# Designing a nanobody against a bacterial YlxR family protein

This site on a bacterial YlxR family protein poses a mixed chemical problem. Hydrophobic side chains from helices, strands and loops lie among basic residues and exposed backbone. A binder has to cover the greasy surface without stranding polar groups away from water.

Target sequence: MEKTTPLRTCIACRRKENRTTLLRIARDTDGRLGLWKGSGRSAYCHPTAACFEAALGKGRLERALRGPVTPPEREALKTEIVCQLR

Starting nanobody sequence: QVQLVESGGGSAQPGGSLRLSCAVSGSGLTILEMGWFRQAPGKQRELVARIIIIINLTNYADSVKGRFTISRDNGWNTVYLQSNSLKPEDSAVYYCNVGMSPNFYGPRYDYWGQGTQVTVSS

A model of the two together, with the target as the first chain:
Amino acid sequence: MEKTTPLRTCIACRRKENRTTLLRIARDTDGRLGLWKGSGRSAYCHPTAACFEAALGKGRLERALRGPVTPPEREALKTEIVCQLR
Amino acid sequence: QVQLVESGGGSAQPGGSLRLSCAVSGSGLTILEMGWFRQAPGKQRELVARIIIIINLTNYADSVKGRFTISRDNGWNTVYLQSNSLKPEDSAVYYCNVGMSPNFYGPRYDYWGQGTQVTVSS
């Protein structure tokens, strides 16, 4: 059985990529913003400084997740990214 | 093959400056983190400075804050350490460290340079 890898659009640059190459940002079942944990609506962006910074601006993350994203939540997301790299 | 080429070490007088460079080549992997560590004889290797690429975050050891600056050249995959106001206690072998992965969620691989000696005369 042959599998195809889904493509997803980077919310920053609008290019489509294999989803495994993109950061996947979501809210968990408790509504906490972070990296995807197995469920929930997702926003995708390239794991680059340019795309990540742009994804946090101009309401892009809010539109993709269909809800407000607060400054403390943005900082918590950055902290989780640091922890994931380790 | 990933290769890290360190340069810029050498001798300095107290209060002087050195600029270390580390060029990364030979990889199709995404660079996640770049940094500098140092080790003096008889001491443990310690972090000096690092940059987390995706969030553009820099961290410094307390002992170098305000004197050392980490930076990078996006087009060449090179990380720099500008080391100012050097003190004898900064004398050590400085190692470049780069963390890489095929993608953010893939396995992380850490690569180390061979080290470059920095000697600050007393």

All structures and binding effects here come from computation, not measurement. Numbering is sequential along each chain and follows no antibody scheme.

At the start, the nanobody's CDR2 sets I52, I54 and I55 against a patch that includes target P47, F52, I81 and V82, while L32 of CDR1 meets target L85. In CDR3, F104 lies among target L23, L35, P47, I81, Q84 and L85, and Y105 and R108 hydrogen-bond to the target's backbone.

Each candidate carries replacements in the nanobody and is compared with the parent sequence, the best design so far. Replacements carry forward only when a candidate becomes the new parent.

## 1. I52A + N56F

What I52A + N56F does, in the prediction, is sharply reduce binding. In the parent, I52 rests on target V82 and N56 grazes target A49. The candidate cannot be placed reliably, so lost hydrophobic coverage at 52 and added bulk at 56 are only possible causes.

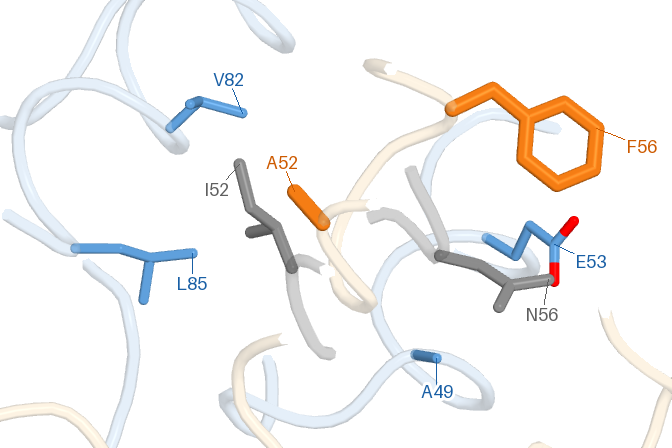
I52A + N56F near target A49, E53, V82 and L85, with old side chains gray, new ones orange and target residues blue. Each close-up shows one of several predicted models, with close polar atoms joined by dashes; the text goes by what most predictions agree on, which may be fewer bonds.

## 2. N56F + R108V

N56F + R108V is predicted to impair binding severely. No dependable complex emerges, but valine's side chain cannot supply the hydrogen bond that R108 gives to the backbone of target L85. N56F, shared with the previous candidate, may also contribute.

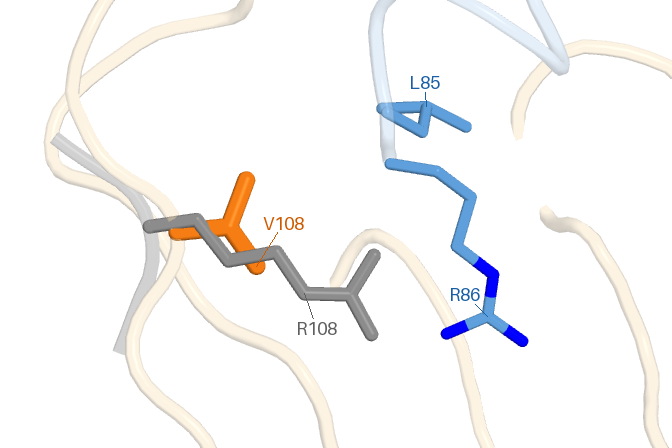
R108V laid onto the parent's pose, beside target L85 and R86.

## 3. I52V + I55V

The I52V + I55V variant is expected to bind more tightly than the parent sequence. V52 keeps the contact with target V82, and V55 those with target F52, K78 and I81. Valine is one carbon smaller but still hydrophobic and β-branched, so it may fit these helices more comfortably. This becomes the parent.

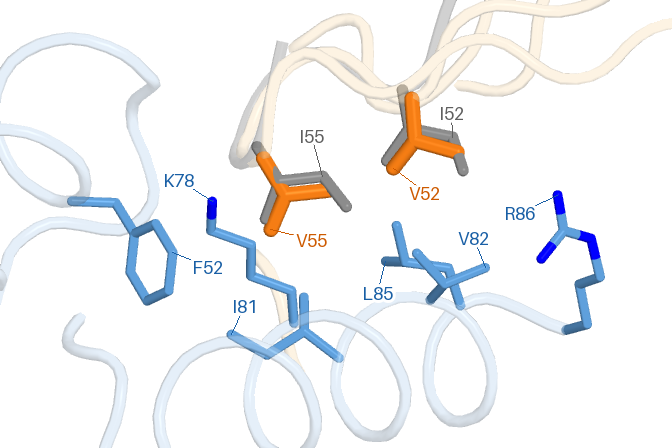
I52V + I55V with target F52, K78, I81 and V82.

## 4. L57F + Y105R

L57F + Y105R: a much worse predicted binder. F57 settles on target V82, which leucine only brushed. However, Y105 lay against target L23 and hydrogen-bonded to the R24 backbone, whereas R105 merely skims target Q84. Losing that hold on the strand plausibly outweighs the new contact.

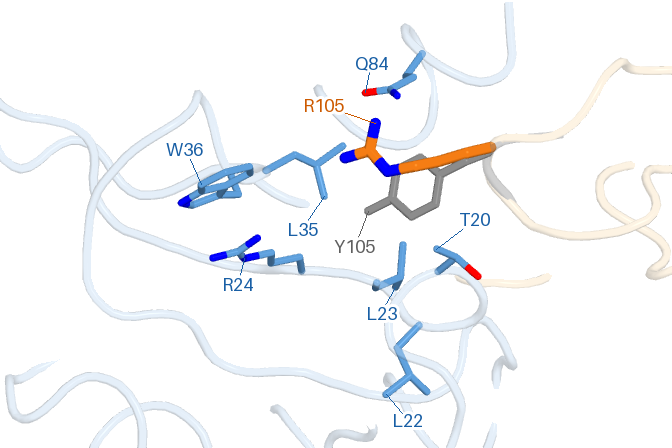
Y105R with target L22, L23, R24 and Q84.

## 5. E33A + I53V

The computed effect of E33A + I53V is to reduce binding. E33 forms a salt bridge with target R86 in the parent, and alanine keeps no stable contact. Position 53 grazes target A49 either way. The missing charge pair is the likelier cause, despite a new contact between N103 and target T21.

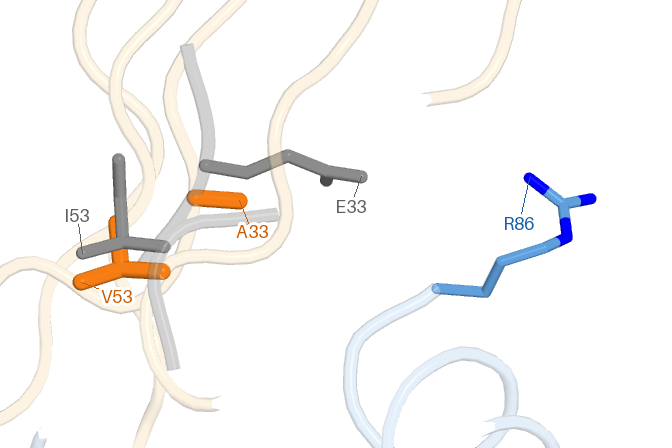
E33A + I53V with target R86.

## 6. I53G + F104M

I53G + F104M probably impairs binding greatly, by this prediction. The candidate has no trustworthy bound structure. Flexible methionine may be a poor substitute for the ring that sat among target L23, L35, I81 and L85, and glycine may loosen CDR2.

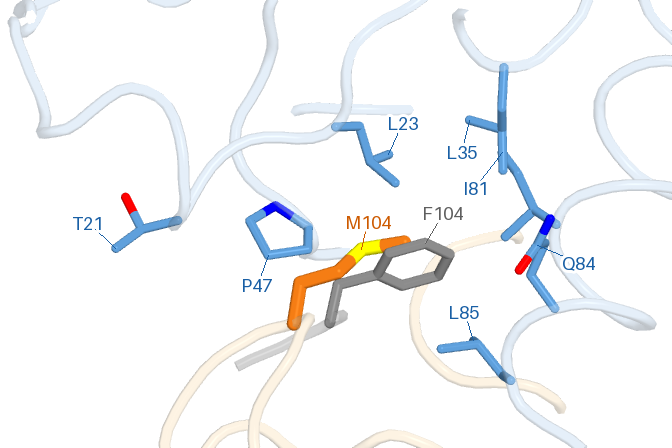
F104M amid target L23, L35, P47, I81, Q84 and L85.

## 7. I54F + L57F + N103R

As modelled, the I54F + L57F + N103R variant should bind less tightly than the parent sequence. F54 adds target L23, T48 and I81 to isoleucine's P47 and F52. F57 meets target V82, R103 reaches target T20 and T21, and R72 pairs with target E53. These gains do not explain the result, although F104 leaves target L35, perhaps nudged by the new ring at 54.

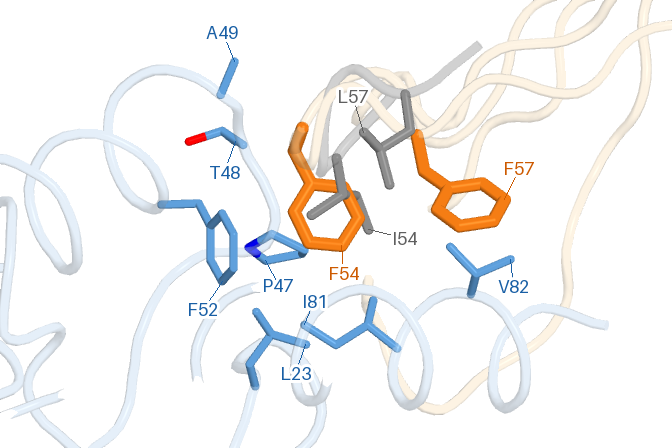
I54F + L57F with target L23, P47, T48, F52, I81 and V82.

## 8. I54V + V55E

I54V + V55E: a far weaker binder in the prediction. Its placement is uncertain. Glutamate could in principle pair with target K78, but it brings charge to where V55 touched target F52 and I81, which is likely costly. Valine also shortens the reach from 54 toward target P47.

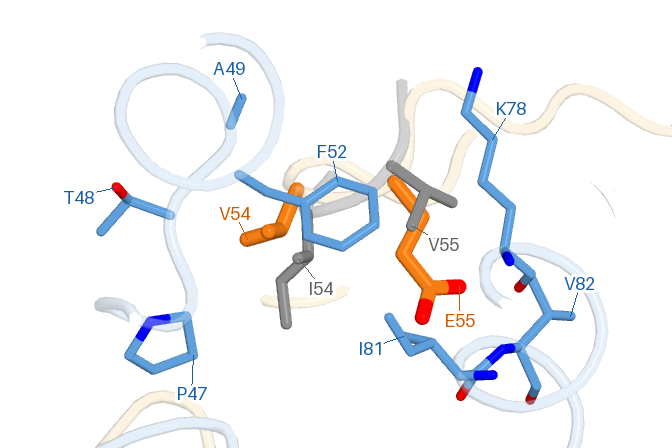
I54V + V55E laid onto the parent's pose, near target P47, F52, K78 and I81.

## 9. T30L + I53V + G99L

What T30L + I53V + G99L does is boost predicted binding. Neither T30 nor G99 had a lasting contact; now L30 rests on target P47 and L99 brushes target L85. V53 still grazes target A49. E33 also gains target L85, and R108 bonds to the backbone of target Q84. Wider hydrophobic coverage may account for the gain, though no replacement is isolated. All three enter the parent sequence.

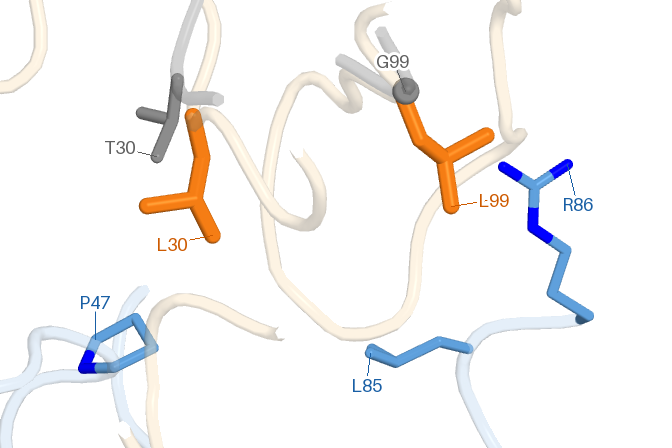
T30L + G99L with target P47, L85 and R86.

## 10. V55N + L99D

V55N + L99D is expected to weaken binding drastically. No reliable complex is found. Both replacements put polar groups where the parent faces hydrophobic ones, target F52 and I81 at 55 and target L85 at 99, so the cost of shedding water may go unpaid.

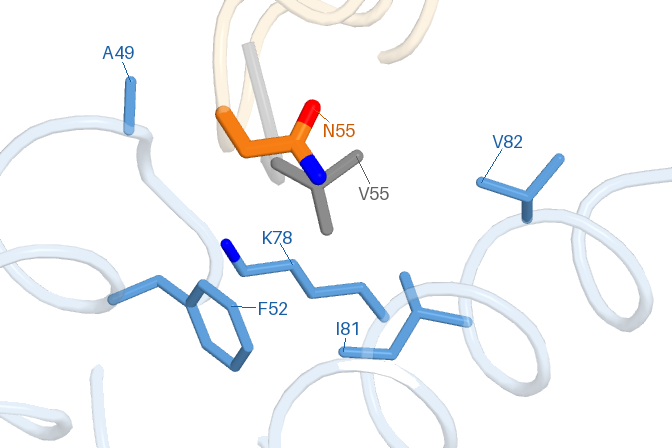
V55N laid onto the parent's pose, near target F52, K78 and I81.

## 11. I54L + R108M

The I54L + R108M variant is predicted to bind less tightly than the parent sequence. L54 keeps isoleucine's partners and adds target L23 and T48. M108 stays against target L85 but gives up arginine's hydrogen bonds to the backbone of target Q84 and L85. Either that loss or the altered branching at 54 could be responsible.

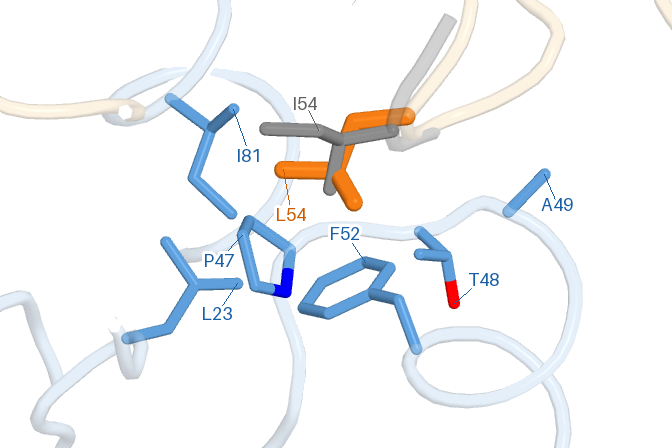
I54L with target L23, P47, T48, F52 and I81.

## 12. V55F + Y105N

V55F + Y105N: a much poorer binder, as computed. F55 extends to target V82, and N105 bonds to the backbone of target T20 and L22 instead of R24. Despite some new contacts elsewhere, L30 loses target P47, I54 loses target F52 and F104 loses target L35. The pattern suggests a nanobody shifted off its hydrophobic footing.

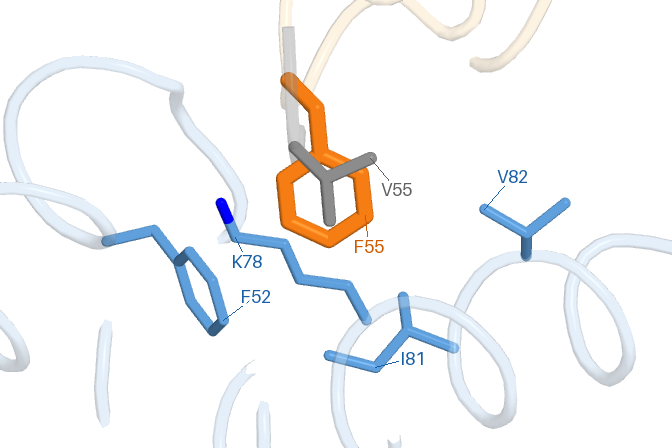
V55F with target F52, K78, I81 and V82.

## 13. G106A + R108K

The modelled effect of G106A + R108K is to boost binding. The contacts do not show why: position 106 has no stable partner before or after, and K108 stays on target L85 without arginine's backbone hydrogen bonds. Alanine might stiffen CDR3 while lysine preserves the charge. Those hydrogen bonds thus look dispensable, and this candidate becomes the parent.

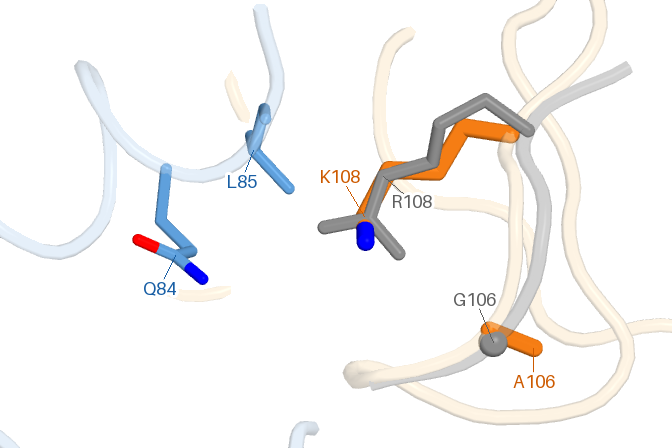
G106A + R108K with target Q84 and L85.

## 14. L32T + I54L

L32T + I54L is predicted to impair binding heavily. T32 still touches target L85, and L54 again adds target L23 and T48. However, E33 loses both target L85 and its salt bridge to R86, and L99 loses the contact it makes with target R86 in the parent. A loosened grip on the target's C-terminus is a plausible cause.

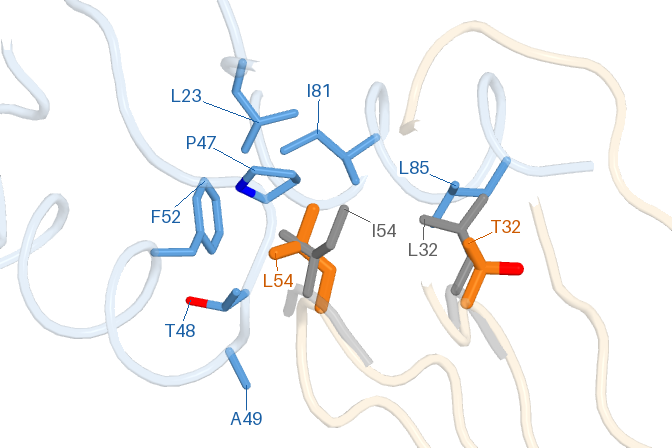
L32T + I54L with target L23, P47, T48, F52, I81 and L85.

## 15. V55W + N103S + Y105N

By the computation, the V55W + N103S + Y105N variant should bind far less tightly than the parent sequence. Its bound arrangement is unresolved. Tryptophan is probably too large for valine's place, and removing Y105 puts its hydrogen bonds to the backbone of target L22 and R24 at risk. N103 only skimmed target T20.

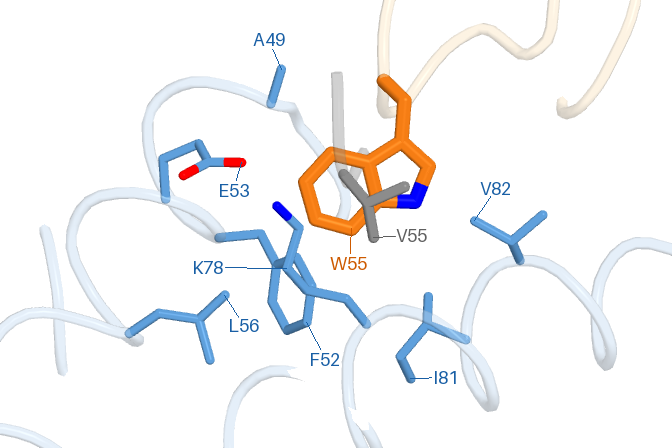
V55W with target F52, E53, L56, K78, I81 and V82.

## 16. L32N + Y105W

L32N + Y105W: a worse predicted binder. W105 keeps the backbone bond to target L22, drops that to R24 and leans on target L35, which F104 leaves while gaining target P47. The two rings may compete for space. N32 remains on target L85 but is more polar than leucine, and E33 slips off that same residue.

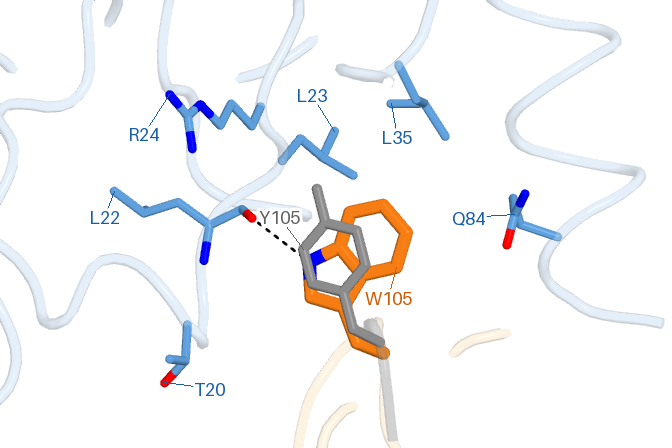
Y105W with target L22, L23, R24 and L35.

## 17. I54M + K108L

What I54M + K108L does is cut predicted binding steeply. M54 retains target P47, F52 and I81 and adds L23, while L108 touches target L85 as lysine did. The contacts offer little explanation; loss of β-branching at 54 or of charge at 108 may matter.

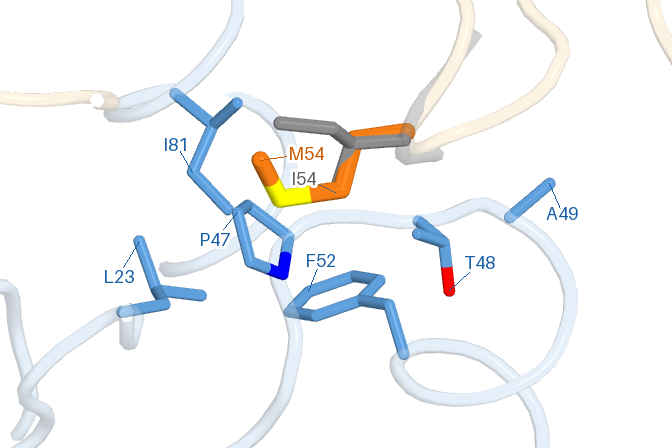
I54M with target L23, P47, F52 and I81.

## 18. L30Q + L99S

L30Q + L99S probably impairs binding, as modelled. Q30 swaps leucine's packing on target P47 for a hydrogen bond to its backbone. S99 falls short of target R86, and D110 loses its salt bridge to that residue. New hydrogen bonds, including one from K108 to the backbone of target L85, apparently do not compensate.

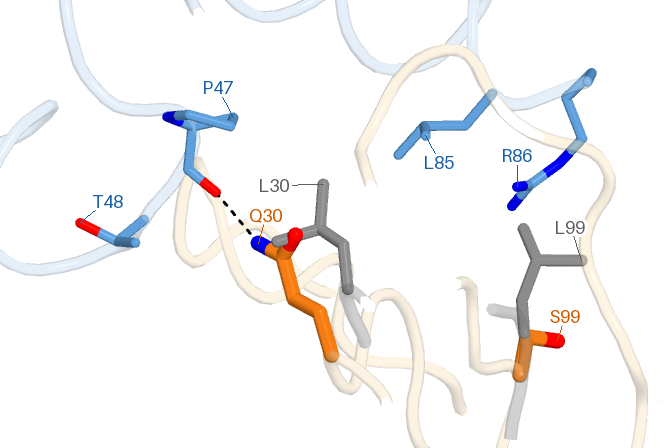
L30Q + L99S with target P47, T48, L85 and R86.

## 19. L32I + L99I

The L32I + L99I variant is expected to bind much less tightly than the parent sequence. I32 keeps target L85, but I99 no longer holds target R86. E33 also loses target L85, I54 loses target I81, and Y105 loses the backbone of target R24. Since leucine and isoleucine are isomers, shape seems to matter here beyond hydrophobicity.

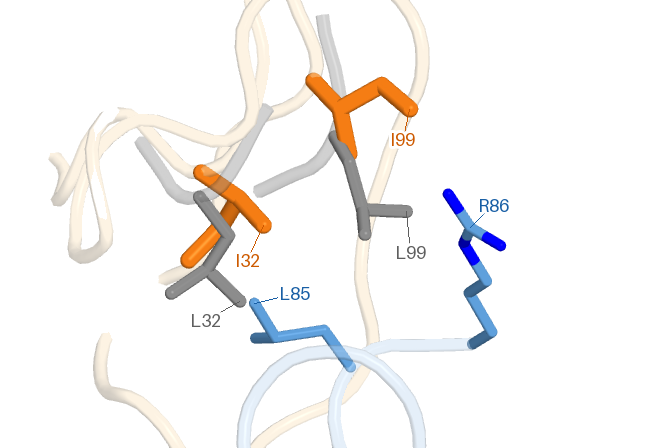
L32I + L99I with target L85 and R86.

## What the predictions favor

The best design is candidate 13, predicted to bind far better than the start and modelled with a confident interface. It carries T30L + I52V + I53V + I55V + G99L + G106A + R108K.

Final nanobody sequence: QVQLVESGGGSAQPGGSLRLSCAVSGSGLLILEMGWFRQAPGKQRELVARIVVIVNLTNYADSVKGRFTISRDNGWNTVYLQSNSLKPEDSAVYYCNVLMSPNFYAPKYDYWGQGTQVTVSS

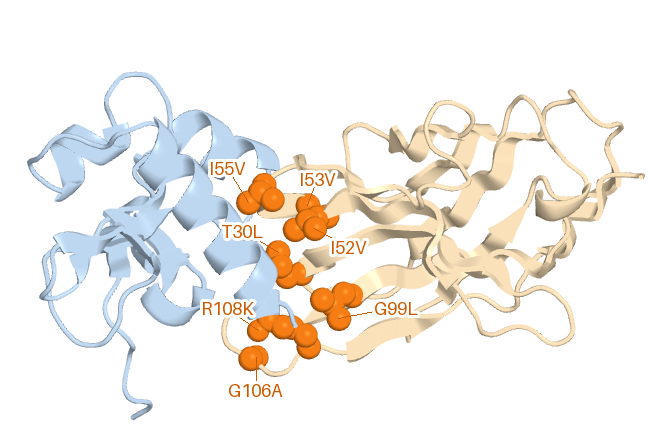
The final complex, with the target pale blue, the nanobody pale orange and side chains that differ from the start as orange spheres.

Replacements always come in groups here, so preferences at single positions are inferences. At the centre, the predictions favor compact, β-branched hydrophobic residues in CDR2: V52 on target V82, I54 on target P47, F52 and I81, and V55 on target F52, K78 and I81. In CDR3 they favor the ring of F104 among target L23, L35, I81, Q84 and L85, with Y105 hydrogen-bonded to the backbone of target L22 and R24.

Around that centre, they favor leucines at 30, 32 and 99, covering target P47, L85 and R86 respectively. Acidic E33 and D110 pair with target R86, and a long, positively charged side chain at 108 lies along target L85.

The predictions argue against polar or aromatic residues at 55, hydrophobic residues at 108, polar residues or isoleucine at 32 and 99, and replacing E33, I54, F104 or Y105. Touching more of the target is not enough: every candidate that widens the reach of position 54 by replacing it is predicted to bind less well.